# Interface chemistry of a minibinder designed against a glyoxalase-like domain protein

The target is a bacterial glyoxalase-like domain protein. The site considered here spans β-strands and adjoining loops, mixing hydrophobic side chains with polar and charged ones.

Target sequence: MQTHYLEIVTPDVDATCSALERIHGTTFSDPQMELGDARIAEMSDGGTIGVRAPMHSAEEAVARPYVLVEDIDAAVEAAREAGGEIALPPMEIPGRGKCAIYLLGGNQFGLWQTLP

The starting design is a helical minibinder of 70 residues: MKEEFKKTLKEIVDLKRNGENAIDKIDDLIAFAEEKGYKEELREAVLEYSKENPEVAGGMVLNQILIYFL

Co-folded model of the target and the binder:
């Protein structure tokens, strides 16, 4: 199991990025439009962390992991069978593949299928 | 009503493409759909718009509207 993308939603993007740069000795990019203007950094195990602002006033701050999967349709079905509720069906992220979100145990979980 | 929602979604995407703030427009859209009872129609419009416009940089932005309606 590999985290492909870790999405951090926060009203304080630049402050959060600066703190994480100091804590971990990393560097965050400029905003990436296809990731909701997230600023991103590579993680040492091959995953990516992204920090973005809420996209509407009701969006709460969250840390949402997206686990890498080979077949996102099969993974969504497995999540549903395990008792998860599908919040977001598989949808394209331009240039990066497909993502989905499910709810389980009071938390939000992501699934990510990269481009072929 | 779905076509009206898609017009608003296009405006939201255009704002984001121009680096402008879209939060107020998204909040107004959600509030309208809740007040008038069009939650499912808005959800369907977001899904259809994203399918029809997969190259649009706003695709991930619009997906967050869907989570709000869960």

All structures and outcomes are computed rather than measured, each effect coming from a comparison of predicted interfaces. Every trial makes substitutions in the best design so far, called the template.

## Helix 4 and its surroundings

Trial 1 combines V61L, I67F and L70H, and predicted binding is much stronger. The starting design cannot be placed reliably on the target, so its contacts are unknown. Now Leu61 in helix 4 rests on target Met55, Phe67 lies against target Ala87, Ile101, Leu103 and Gln108, and the terminal His70 meets target Ala87 and Leu103. An aromatic ring plausibly suits this largely apolar strand surface, although no substitution is tested alone. All three are carried forward.

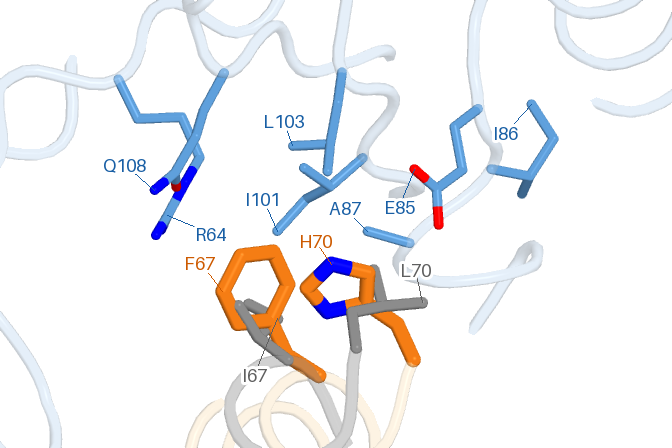
I67F and L70H near target Ala87, Ile101 and Leu103, with old side chains in gray, new ones in orange and target residues in blue. Dashes in these pictures mark polar contacts in a single prediction; the description keeps to bonds found in a majority of the models.

In trial 2, Q64E is predicted to improve binding. Binder Gln64 touches target Arg52, Met55 and Glu59; the glutamate exchanges the Arg52 contact for packing and a hydrogen bond with target His56. That bond may outweigh repulsion from the nearby target Glu59. Glu64 joins the template.

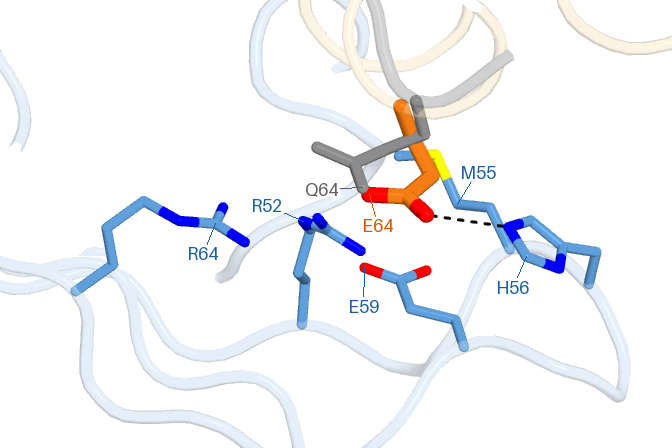
Q64E among target Arg52, Met55, His56 and Glu59.

Trial 3, pairing N63D with F67I, underperforms in silico. Binder position 63 keeps target Leu88 but loses Met91, while position 67 trades target Ala87 and Gln108 for Leu88. Binder Met60 also loses its backbone hydrogen bond to target Glu34. New salt bridges from Glu64 to target Arg52 and Arg64 apparently fail to compensate, and the template stands.

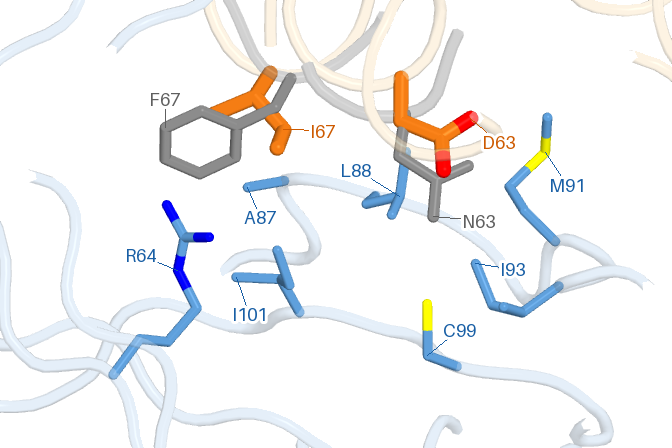
F67I and N63D with target Ala87, Leu88, Met91 and Ile101.

With I26S, E64Q and F67I in trial 4, predicted affinity is much lower. In helix 2, Ile26 leans on target His56, which the small serine only grazes. Gln64 returns to target Arg52 and has a backbone hydrogen bond with His56, while Ile67 retains only target Ile101. The bond between binder Met60 and target Glu34 disappears again. Reversing trial 2 probably contributes, but the effects cannot be separated, and none of the substitutions is kept.

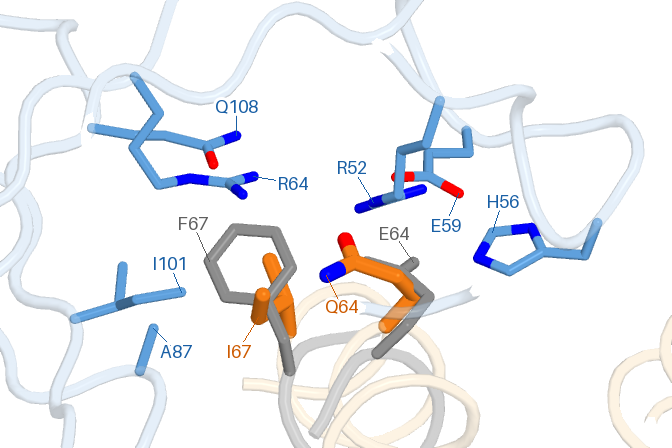
E64Q and F67I with target Arg52, His56, Glu59 and Ile101.

## The target surfaces around Met91 and His56

The A57G and L66A variant of trial 5 outperforms the template in silico. Binder loop position 57 only brushes target Pro94 before and after. Leu66 covers target Leu88, Pro89 and Met91, whereas alanine largely withdraws. Meanwhile, in helix 3, Arg43 gains a hydrogen bond to the backbone of target Ala87, and Leu47 reaches target Pro89. Removing bulk may let that helix settle closer. Both substitutions are retained.

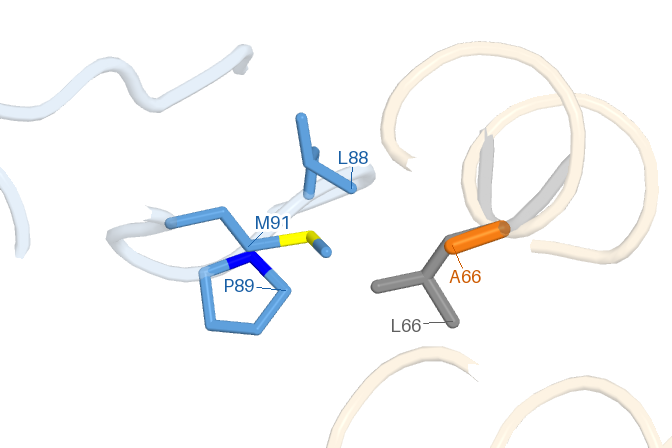
L66A beside target Leu88, Pro89 and Met91.

Trial 6 introduces I30L and Y68H, and predicted affinity is higher. Binder position 30 contacts target His56 with either side chain. Tyr68 touches target His56 and Ala58, the smaller histidine only His56. Binder Ile23 now also reaches His56, while Phe67 loses target Leu103. A closer fit around the target histidine is a possible explanation, and the pair is carried forward.

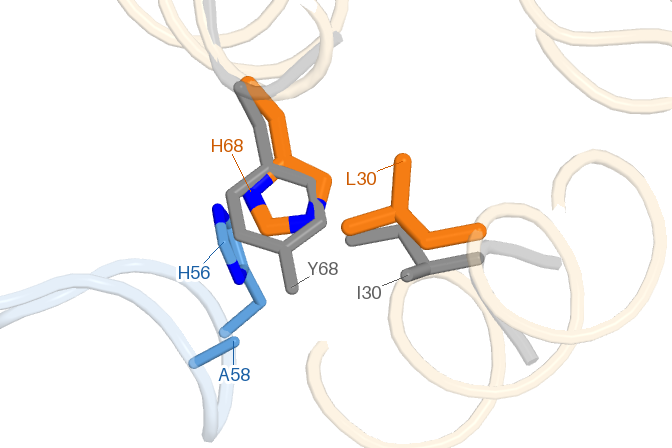
Y68H and I30L near target His56 and Ala58.

Together, V46T and N63A are predicted to improve binding in trial 7. Val46 in helix 3 skims target Met91, and threonine makes no lasting contact. Asn63 lies against target Leu88 and Met91, alanine against Met91 alone. Binder Val56 gains a backbone hydrogen bond to target Glu34, although Met60 leaves target Tyr5 and Tyr66. These shifts suggest a small repositioning without clearly explaining the gain. The variant becomes the template.

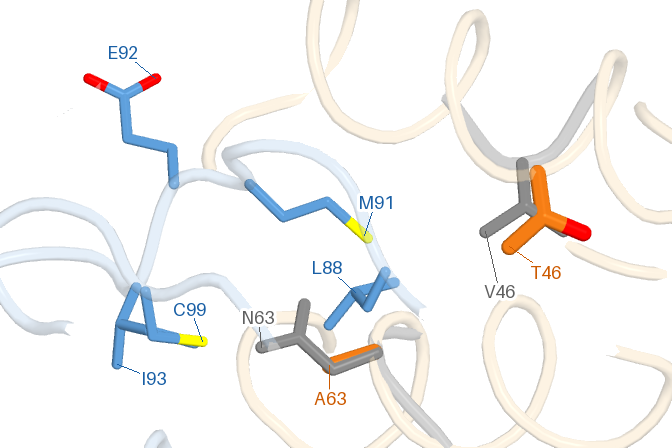
N63A and V46T with target Leu88, Met91 and Ile93.

## The target loops and the strand edge

In trial 8, K16R leaves predicted binding essentially unchanged. Either residue in helix 1 forms a salt bridge with target Asp37, and arginine adds a hydrogen bond to the backbone of target Met33. The shared positive charge appears sufficient, and Lys16 stays.

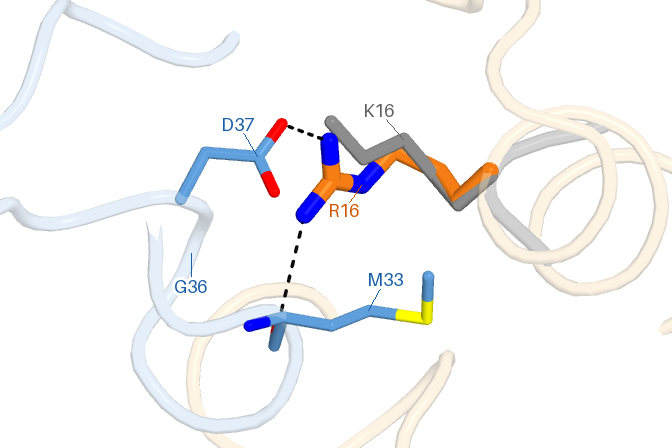
K16R near target Met33, Gly36 and Asp37.

L61M, in trial 9, performs on a par with the template in silico. Both side chains rest on target Met55, suggesting that similar hydrophobic residues are interchangeable here. Leucine is retained.

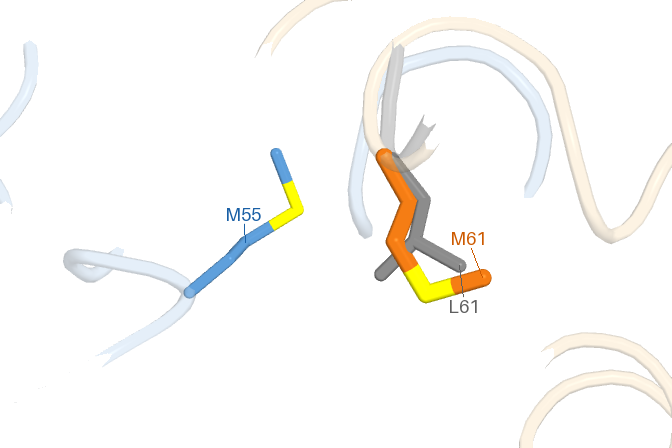
L61M beside target Met55.

Trial 10 makes G57A and H70K, with little effect on predicted affinity. Ala57 contacts target Met33 more fully than glycine does, while Lys70 keeps the histidine's contact with target Leu103 but loses Ala87. Binder Val56 now touches target Glu34 without the backbone bond. Gains and losses may cancel, and neither substitution is adopted.

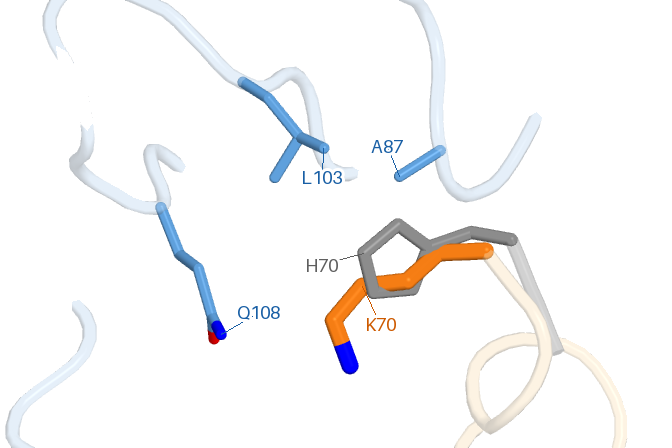
H70K with target Ala87, Leu103 and Gln108.

After L47M in trial 11, predicted binding is about the same. Methionine covers target Pro89 and Met91 as leucine does, and extra packing by binder Ala66 and Phe67 brings no evident benefit. The template keeps Leu47.

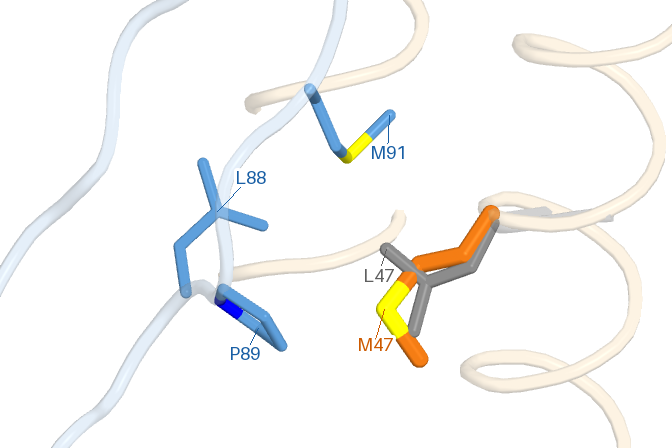
L47M beside target Leu88, Pro89 and Met91.

Trial 12 couples L62I with F67L and is predicted to impair binding. Binder position 62 remains at the fringe of target Met91. Leu67 holds target Ala87 and Ile101 but, unlike phenylalanine, misses Gln108. Binder His70 shifts from target Leu103 to a hydrogen bond with Glu85, and Val56 loses its bond to target Glu34. Loss of the ring's reach is a plausible cause, and the variant is set aside.

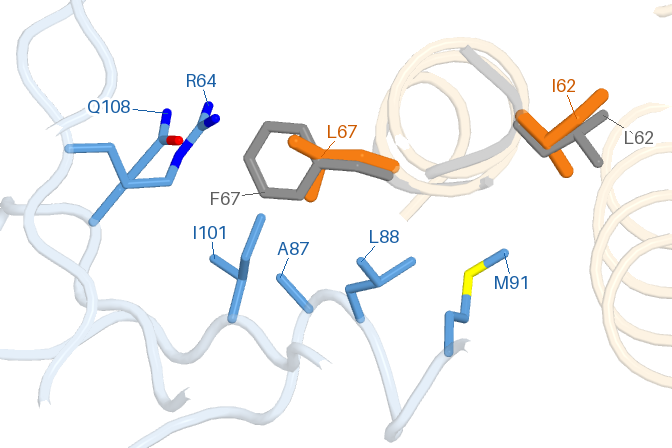
F67L and L62I with target Ala87, Met91, Ile101 and Gln108.

## Helix 2, the connecting loop and the C-terminus

For I26V, D27N and E55Q in trial 13, predicted affinity holds steady. Valine preserves the isoleucine's contact with target His56, and Asn27 reproduces the aspartate's hydrogen bonds to target Ser57, suggesting that these need no charge. Binder position 55 stays marginal to target Pro94. The template is unchanged.

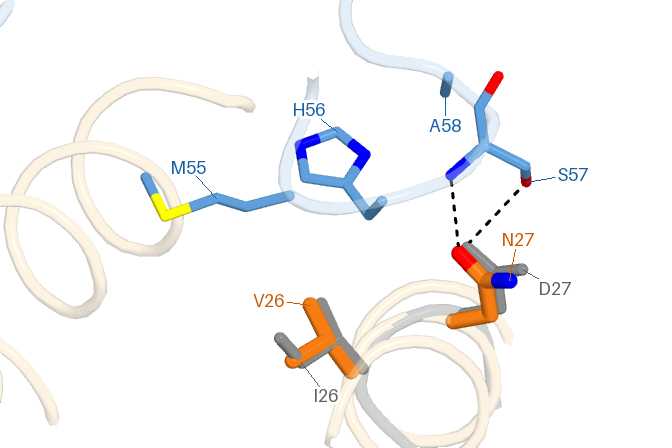
D27N and I26V near target His56 and Ser57.

The A31S, E40K and V56D variant of trial 14 roughly matches the template in silico. Binder positions 31 and 40 have no persistent target contact in either form. Asp56 gives up most of the valine's packing on target Met33 and its backbone bond to Glu34. New contacts from binder Arg17 to target Met33 and binder Met60 to target Met55 may compensate. None of the three is kept.

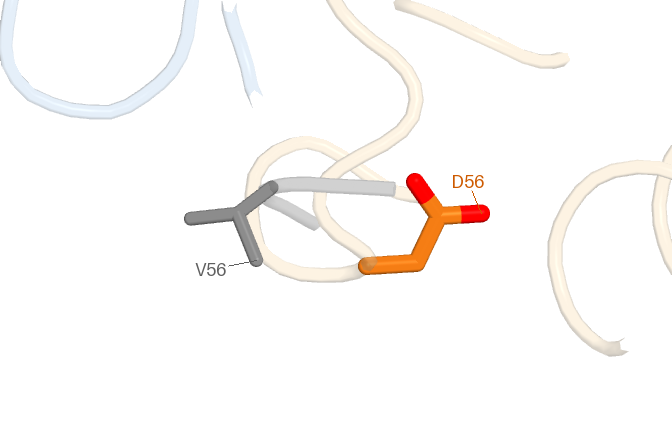
V56D, with the old binder laid onto the new pose and no target residue near enough to draw.

Trial 15 introduces L61R and H70Y, and predicted binding is weaker. Arg61 keeps the leucine's contact with target Met55 and adds a salt bridge to target Asp37, while Tyr70 retains target Ala87 but loses Leu103. The lost packing, or the cost of placing a charge beside methionine, could be responsible. Leu61 and His70 remain.

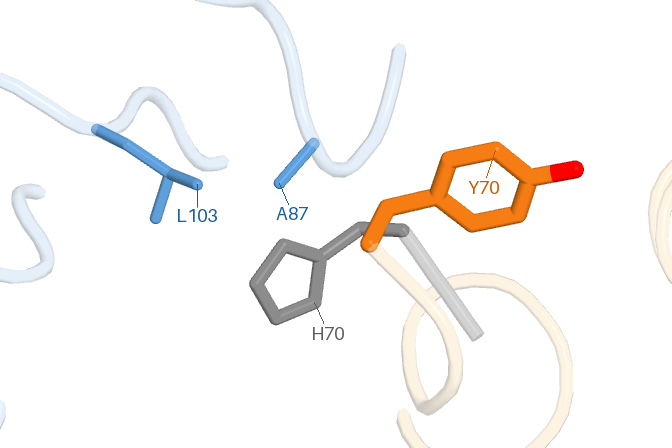
H70Y beside target Ala87 and Leu103.

In trial 16, V56A and L61I make no appreciable difference to predicted binding. Ile61 still meets target Met55, whereas Ala56 loses the valine's contacts with target Met33 and Glu34, which therefore seem dispensable. The template is retained.

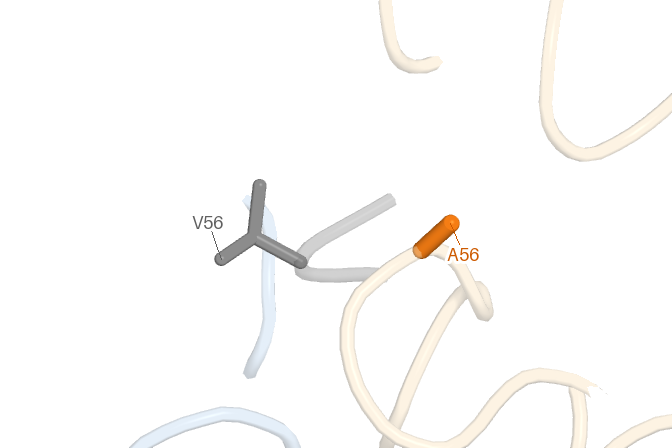
V56A, with the old binder superposed on the new pose and no target residue within drawing range.

## The interface as a whole

The best design is that of trial 7, with much stronger predicted binding than the start and a confidently modelled interface. It carries I30L, V46T, A57G, V61L, N63A, Q64E, L66A, I67F, Y68H and L70H.

Final sequence: MKEEFKKTLKEIVDLKRNGENAIDKIDDLLAFAEEKGYKEELREATLEYSKENPEVGGGMLLAEIAFHFH

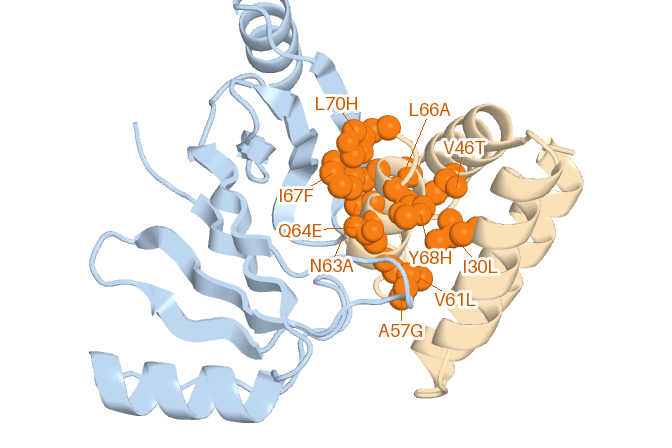
The whole complex, with the target in pale blue, the binder in pale orange and side chains that differ from the start as orange spheres.

The predictions favor an interface centered on helix 4. Phenylalanine is preferred at binder position 67, against target Ala87, Ile101 and Gln108, and glutamate at 64, bonded to target His56. Binder Met60, never varied, lies on target Glu7, Leu35 and Trp112 and pairs its backbone with Glu34. Medium-sized hydrophobic residues suit binder position 61 against target Met55 and position 47 against target Pro89 and Met91.

Around this core, the favored design surrounds target His56 with binder Ile23, Ile26, Leu30 and His68, and keeps positions 63 and 66 small. It offers a positive charge at binder position 16 to target Asp37, a hydrogen-bonding group at 27 to target Ser57, and Arg43 to the backbone of target Ala87, while binder position 56 is permissive. The predictions disfavor isoleucine or leucine at 67, serine at 26, aspartate at 63, and arginine at 61 paired with tyrosine at 70, although each of these cautions rests on substitutions made in combination.